# Designing a minibinder for a ricin B lectin domain

Target, a ricin B lectin domain-containing protein from Eurotiales fungi: MSDSDTEYCFTPTHTTIPQEDHDSQSTSLRLSPPLANETFIIRHPQTNLVVTLKNSKLCLHTLEFTDTNCHWRVIEAASGWLGFRNIHSDTYIMHNNSWNNWKFVADVKHHSLWEYFSTRPGPDARHELLVMYNFGFRGMRVGGEEGMELMVAERGERGVAWEFIKVS

Starting binder, 71 residues: METLMELLRRLERYADEENYDEMERTIHEILAVMYPNGVLVAISEEEKQKYLEVMAKVWEARKRYEERERQ

Predicted structure:
Amino acid sequence: MSDSDTEYCFTPTHTTIPQEDHDSQSTSLRLSPPLANETFIIRHPQTNLVVTLKNSKLCLHTLEFTDTNCHWRVIEAASGWLGFRNIHSDTYIMHNNSWNNWKFVADVKHHSLWEYFSTRPGPDARHELLVMYNFGFRGMRVGGEEGMELMVAERGERGVAWEFIKVS
Amino acid sequence: METLMELLRRLERYADEENYDEMERTIHEILAVMYPNGVLVAISEEEKQKYLEVMAKVWEARKRYEERERQ
Repeated sequence: MSDSDTEYCFTPTHTTIPQEDHDSQSTSLRLSPPLANETFIIRHPQTNLVVTLKNSKLCLHTLEFTDTNCHWRVIEAASGWLGFRNIHSDTYIMHNNSWNNWKFVADVKHHSLWEYFSTRPGPDARHELLVMYNFGFRGMRVGGEEGMELMVAERGERGVAWEFIKVS
Repeated sequence: METLMELLRRLERYADEENYDEMERTIHEILAVMYPNGVLVAISEEEKQKYLEVMAKVWEARKRYEERERQ
């Protein structure tokens, strides 16, 4: 029962988290809740695509090892709600507050009402991202023609439960 | 102690004045009243309508500020 197994294994299993037998050993072992002042890669559990900025546009893309566009620092506001700030651009994930094309963008450098998040634990050490939206919170889901866009979930709809992979 | 309606009216004034520091402070006060333990308290229909009205103004003021900062 090493400390790393215990830290990683705050799920209900026997304190031993099965190693994901895919690819990179260390990436799976770093799954964590999105803790304040830590930096994460945010990965889709089925496709392994990561939340990133490509040409300043928020999207899903394959992970590139040296690319800080996919590194997100978790910020806790004085209010207690979280924000997700890009290491490369210093911009925060937010919903675009659009009437009929609700999607996530990351093009502002402040953390306020439209960039406030809560999280909700999901299975397998995953967490849903819940953006503040009027009188409640909405999840983050995948959309767009090629499944590469991040969209605001509908009222009552569950968003993706994301994998948070601690960087460093 | 200010009520939610009084806070919303104050935020509306700050948005009209484009007083961004006080807008942010007032937003935090409003959210503390609405979510005192992280859970939304009961809010009247009048309060909901005023909230939506004021936040539309805040959004527009913030967009004007952001555009000036990019120039």

The binder faces the target with helix 2, helix 3 and the loop between them. The site combines a largely hydrophobic surface (target Trp81, Leu113, Trp114, Tyr116, Met132 and Phe135) with polar residues such as target His110 and Glu115. All structures and outcomes here are computed, not measured. Each design makes two substitutions in the best design so far and is compared with it.

## Helices 2 and 3

In helix 3, binder Trp59 packs against target Met94, Asn96, Asn97 and Trp114, while binder Glu66 touches target Val108 and hydrogen-bonds to His110. Which binds more strongly, the starting design or one with Trp59Met and Glu66Gln?

Result: The starting design, by a wide predicted margin. The variant cannot be placed reliably on the target. Methionine probably cannot cover the surface that tryptophan's broad ring does, though the lost charge may also matter.

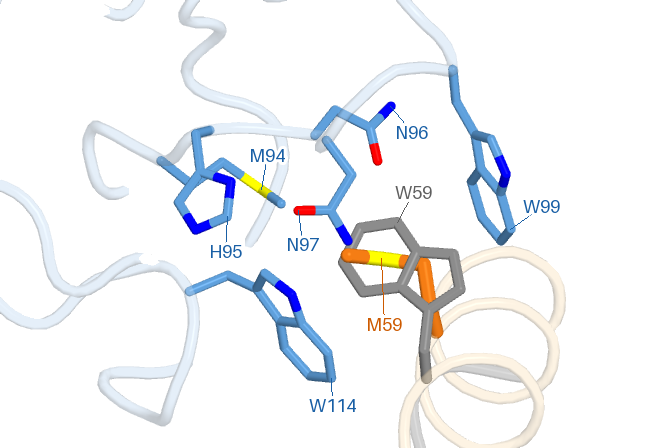
Trp59Met near target Met94, Asn96 and Trp114, with the old side chain gray, the new one orange and target residues blue. Only one of the repeated predictions is pictured each time, with dashes for its possible hydrogen bonds; the description keeps to bonds found in a majority of the models.

Binder His28, in helix 2, packs against and hydrogen-bonds to target Tyr116; binder Leu40, in the loop, touches target Phe135. Do His28Asp and Leu40Ala hurt binding?

Result: No, they are predicted to help greatly, and both are carried forward. Asp28 keeps both interactions with Tyr116, while Ala40 has no lasting contact. Binder Tyr35 gains contact with target Phe137 and a hydrogen bond to the target's Gly136 backbone, and binder Ile43 reaches Phe135. A smaller residue at 40 may let the loop settle, but either substitution could be responsible.

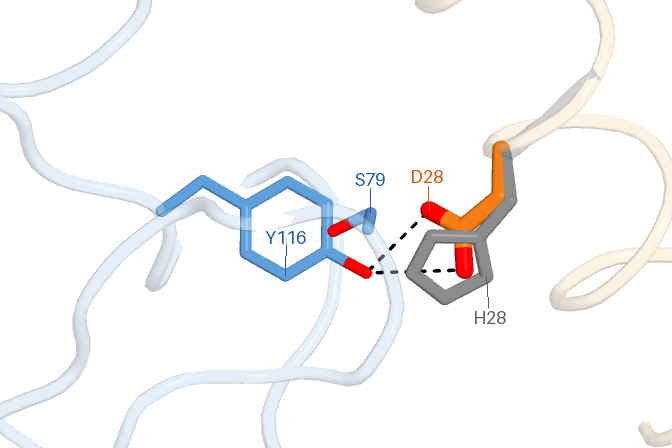
His28Asp beside target Ser79 and Tyr116.

Binder Leu31, in helix 2, sits against target Leu113, Tyr116 and Met132; binder Tyr51, in helix 3, meets target Asn134 and Phe135. How does affinity change with Leu31Asn and Tyr51Ile?

Result: Predicted affinity falls sharply, and no dependable pose emerges. A polar amide likely suits Leu31's greasy pocket poorly, and isoleucine removes an aromatic partner for Phe135.

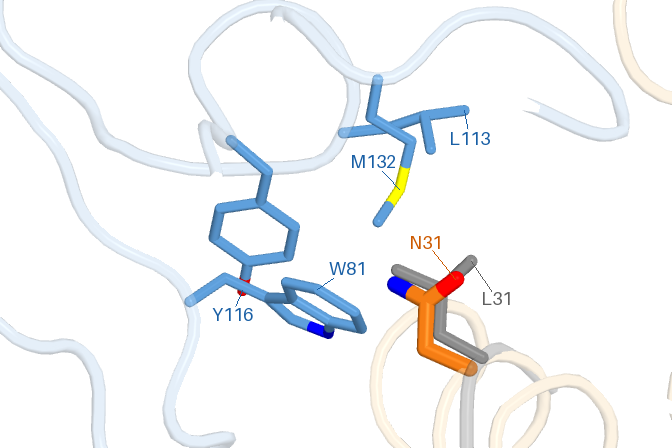
Leu31Asn among target Leu113, Tyr116 and Met132.

Binder Asp28 hydrogen-bonds to target Tyr116, and binder Met55, in helix 3, packs against target Leu113. True or false: Asp28Glu with Met55Gln boosts affinity?

Result: False; predicted affinity drops steeply, leaving the binding mode uncertain. Glutamate's extra carbon may misplace the acid group, and glutamine puts a polar tip against a hydrophobic residue.

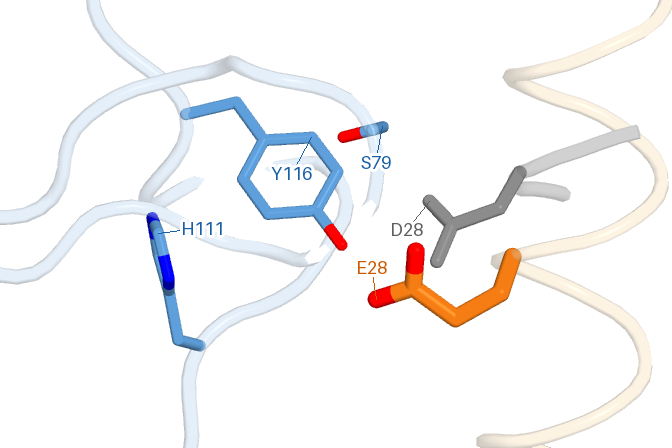
Asp28Glu near target His111 and Tyr116.

## The connecting loop and its neighbours

Binder Gly38, in the loop, only grazes target Trp81; binder Leu52, in helix 3, touches target Phe135. Would Gly38Gln and Leu52Asn give a better binder?

Result: Yes, a better predicted binder, which becomes the best design so far. Gln38 lies against Trp81 and hydrogen-bonds to the target's Gly80 backbone, while Asn52 still touches Phe135. Binder Tyr35 loses its hydrogen bonds to the backbone of target Asn134 and Gly136. Glutamine's new contacts plausibly outweigh that loss, though Asn52 may contribute.

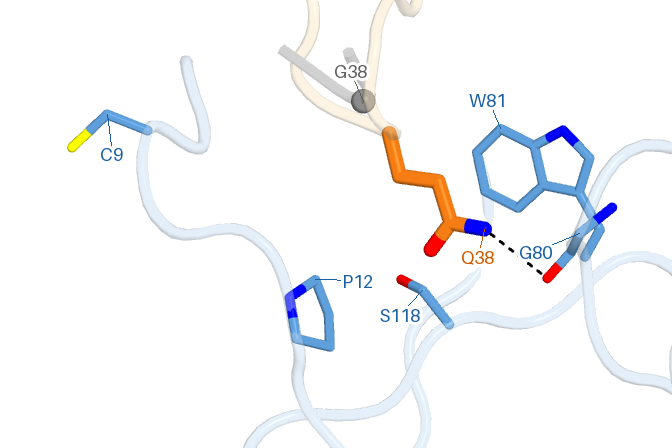
Gly38Gln beside target Gly80 and Trp81.

In the loop, binder Tyr35 spans target Trp81, Met132 and Phe137, and binder Gln38 engages target Gly80 and Trp81. Which ranks higher, the best design so far or one with Tyr35Leu and Gln38Glu?

Result: The best design so far is predicted to bind far more strongly; the variant finds no convincing pose. Leucine may be too small to span that patch, and glutamate lacks glutamine's hydrogen-bond donor.

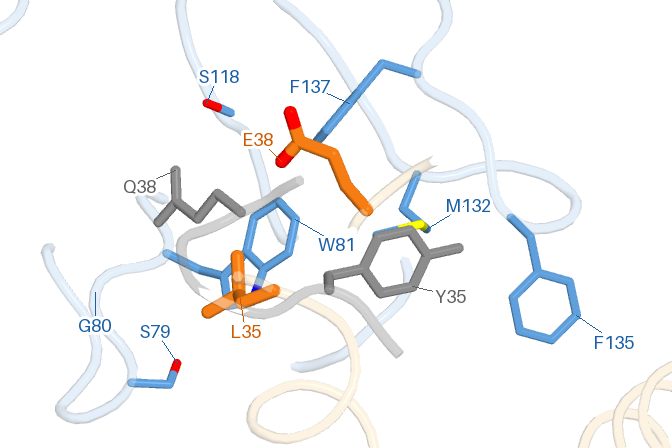
Tyr35Leu and Gln38Glu near target Gly80, Trp81 and Phe137.

Binder Asn37, in the loop, has no consistent target contact, while binder Tyr51 rests on target Phe135. Do Asn37His and Tyr51Ile hurt binding?

Result: Yes, predicted binding suffers badly. His37 stays clear and Ile51 touches target Asn134 and Phe135, but the binder shifts. Its Ile27 and Ile30 gain contacts, while its Leu31 leaves target Leu113, its Tyr35 leaves target Met132, and its Gln38 loses the backbone hydrogen bond. Tyr51 may help set the binder's orientation.

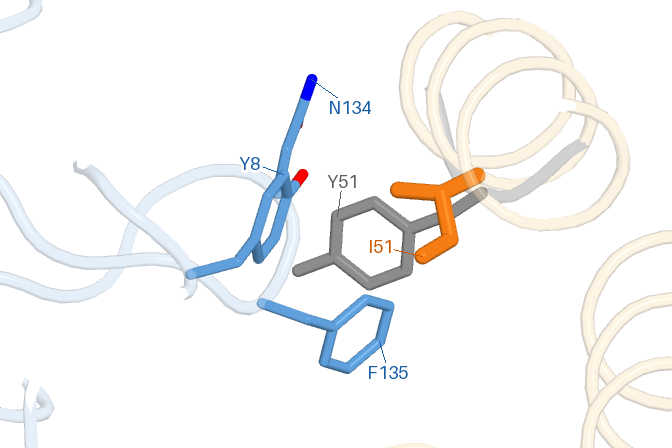
Tyr51Ile beside target Asn134 and Phe135.

Binder Leu31 contacts target Leu113, Tyr116 and Met132; binder Tyr35 contacts target Trp81, Met132 and Phe137. What happens to affinity with Leu31Ile and Tyr35Lys?

Result: Predicted affinity plunges, with no trustworthy pose. Lysine brings charge into a hydrophobic patch, and isoleucine's branch near the backbone may fit the pocket less well than leucine's shape.

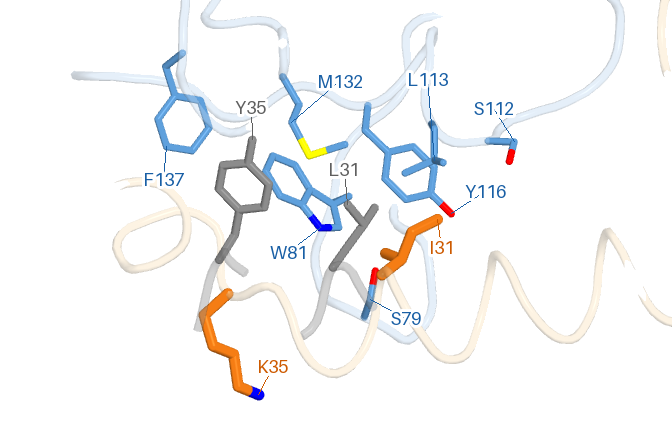
Leu31Ile and Tyr35Lys near target Trp81, Leu113 and Met132.

Binder Tyr35 covers the target's Trp81 patch, and binder Tyr51 meets target Phe135. True or false: Tyr35Ile with Tyr51Phe raises affinity?

Result: False; predicted affinity goes far down, and the complex is poorly defined. Position 51 keeps its ring, so losing the ring at 35 seems the likelier cause, although Tyr51's hydroxyl could matter.

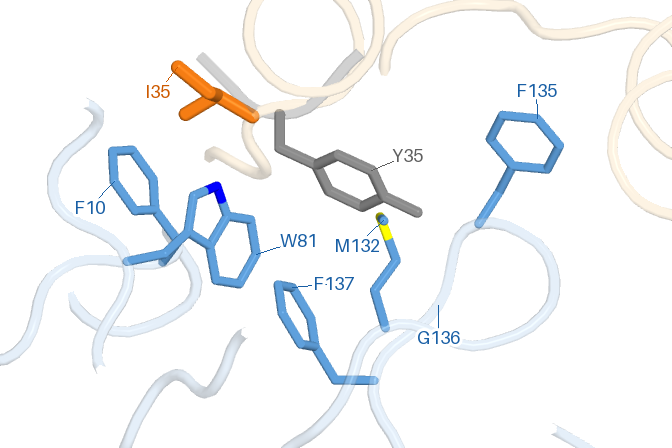
Tyr35Ile near target Trp81, Met132 and Phe137.

## Around the edges of the site

Binder Val39, in the loop, just brushes target Phe137; binder Glu66 rests against target Val108 and His110. Would Val39Thr and Glu66Asp make a better binder?

Result: No, a roughly equivalent one by prediction, so neither is kept. Thr39 remains marginal, and Asp66 trades packing for a hydrogen bond to His110. Both positions appear to tolerate conservative changes.

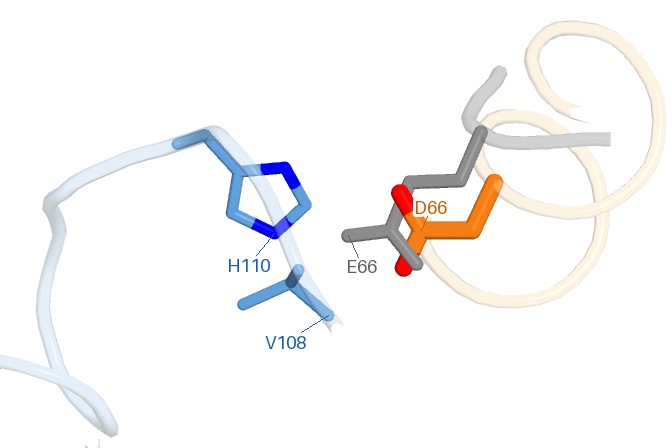
Glu66Asp beside target Val108 and His110.

In helix 3, binder Asn52 touches target Phe135, while binder Tyr65 makes no regular contact. Which binds more strongly, the best design so far or one with Asn52Phe and Tyr65His?

Result: The best design so far, by a large predicted margin. Yet Phe52 packs against target Asn134 and Phe135, His65 stays clear, and binder Glu24 and Tyr35 gain hydrogen bonds. The contacts do not explain this loss.

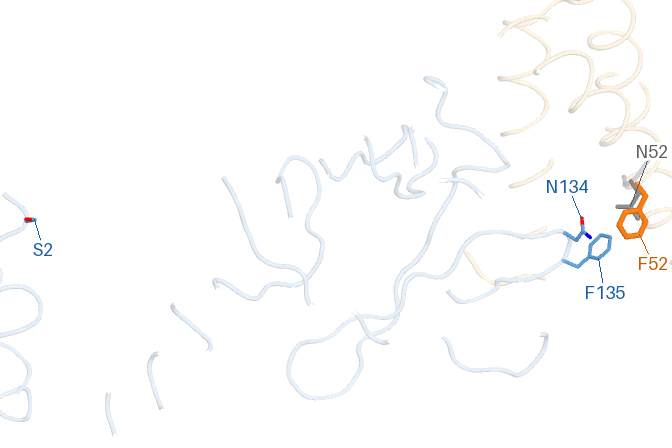
Asn52Phe near target Asn134 and Phe135.

Binder Ile27, in helix 2, skims target Ser112 and Leu113; binder Lys48, in helix 3, lies against target Phe135. Do Ile27Thr and Lys48Asn hurt binding?

Result: Yes, predicted binding suffers, though less severely than in the earlier losses. Both new residues keep similar contacts, but binder Asn52 loses Phe135. Smaller, less hydrophobic side chains may loosen the packing.

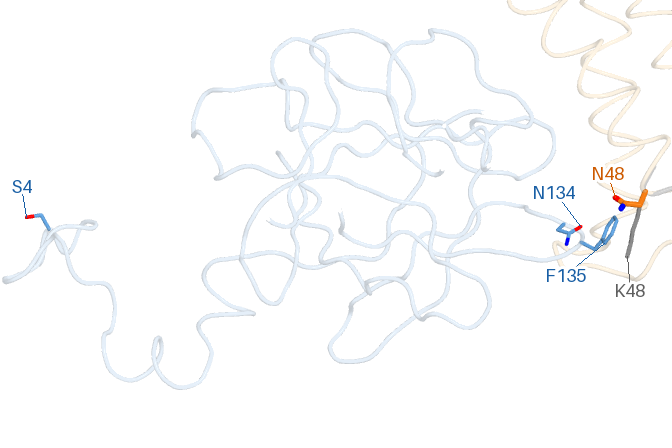
Lys48Asn near target Asn134 and Phe135.

## Contacts with the target's rings

Binder Glu24, in helix 2, hydrogen-bonds to target His110, and binder Tyr35 bridges target Trp81, Met132 and Phe137. How does affinity respond to Glu24Tyr and Tyr35Leu?

Result: Predicted affinity falls heavily, and the pose moves. Tyr24 packs against target His110 and Ser112 without the hydrogen bond, and Leu35 reaches only Trp81. Binder Gln38 loses both its contacts, and binder Asn52 leaves target Phe135. Tyr35 may therefore hold its loop neighbours in place.

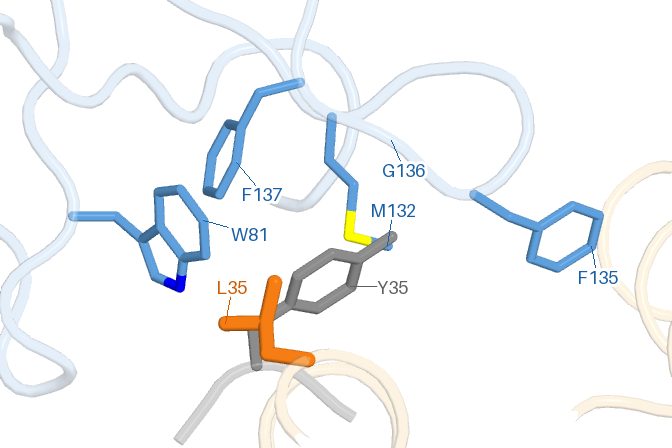
Tyr35Leu near target Trp81, Met132 and Phe137.

Binder Tyr35 and Gln38 both lean on target Trp81, with Gln38 also bonding to target Gly80. True or false: Tyr35Leu with Gln38Ser improves affinity?

Result: False; predicted affinity is much lower, and no clear pose forms. Serine is probably too short to replace glutamine, and every design with Leu35 fares poorly, whatever accompanies it.

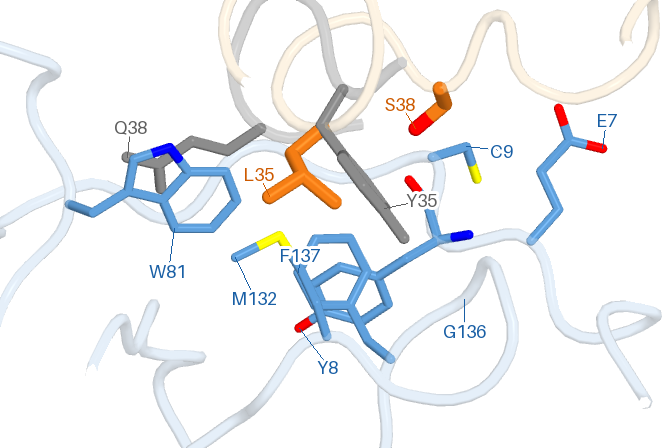
Tyr35Leu and Gln38Ser near target Trp81 and Phe137.

Binder Asp28 hydrogen-bonds to target Tyr116, and binder Ile43, in the loop, packs against target Phe135. Would Asp28Phe and Ile43Gln give a better binder?

Result: No, a far worse predicted binder, with no settled placement. Phenylalanine cannot make the hydrogen bond that histidine and aspartate both do, and glutamine likely weakens the hydrophobic cover over Phe135.

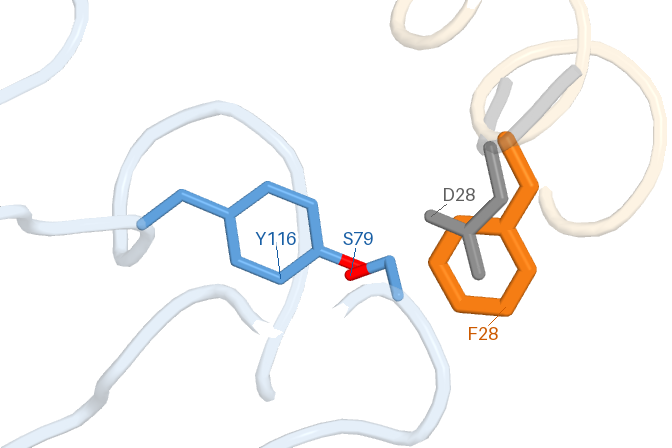
Asp28Phe beside target Ser79 and Tyr116.

Binder Tyr51 touches target Phe135, and binder Trp59 covers target Met94, Asn96 and Trp114. Which ranks higher, the best design so far or one with Tyr51Val and Trp59Ile?

Result: The best design so far is predicted to be far stronger. In the variant's shifted pose, Val51 scarcely reaches the target and Ile59 meets only target Asn97 and Trp114. Despite some new helix 2 contacts, binder Leu31 leaves target Leu113, and binder Ile43 and Lys48 leave Phe135. Small branched side chains seem unable to replace these rings.

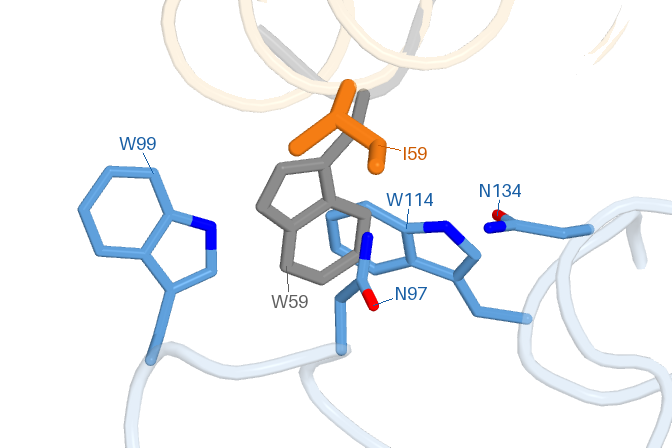
Trp59Ile near target Asn97 and Trp114.

## The whole interface

The best design overall carries His28Asp, Gly38Gln, Leu40Ala and Leu52Asn. It has a confidently modelled interface and is predicted to bind far better than the starting design.

Final sequence: METLMELLRRLERYADEENYDEMERTIDEILAVMYPNQVAVAISEEEKQKYNEVMAKVWEARKRYEERERQ

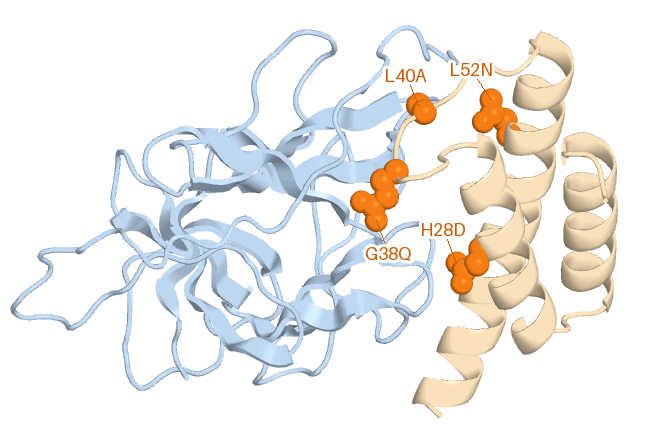
The final complex, with the target pale blue, the binder pale orange and side chains that differ from the start as orange spheres.

Because substitutions come in pairs, preferences at single positions are inferences. The predictions favor large aromatic side chains at three binder positions: Tyr35 against target Trp81, Met132 and Phe137; Tyr51 against target Phe135; and Trp59 against target Met94 and Trp114. They also favor hydrophobic Leu31 and Met55 at target Leu113, and Ile43 and the long chain of Lys48 at target Phe135.

Among polar contacts, they favor a short hydrogen-bonding residue at binder 28 for target Tyr116, and glutamine at binder 38 for the target's Gly80 backbone. Binder Arg62 keeps its salt bridge to target Glu115 but is never varied. Alanine at 40 and asparagine at 52 accompany the gains, while 39 and 66 accept conservative swaps.

The predictions argue against shrinking the aromatic anchors, putting polar groups into the hydrophobic patches, or assuming that extra contacts mean tighter binding.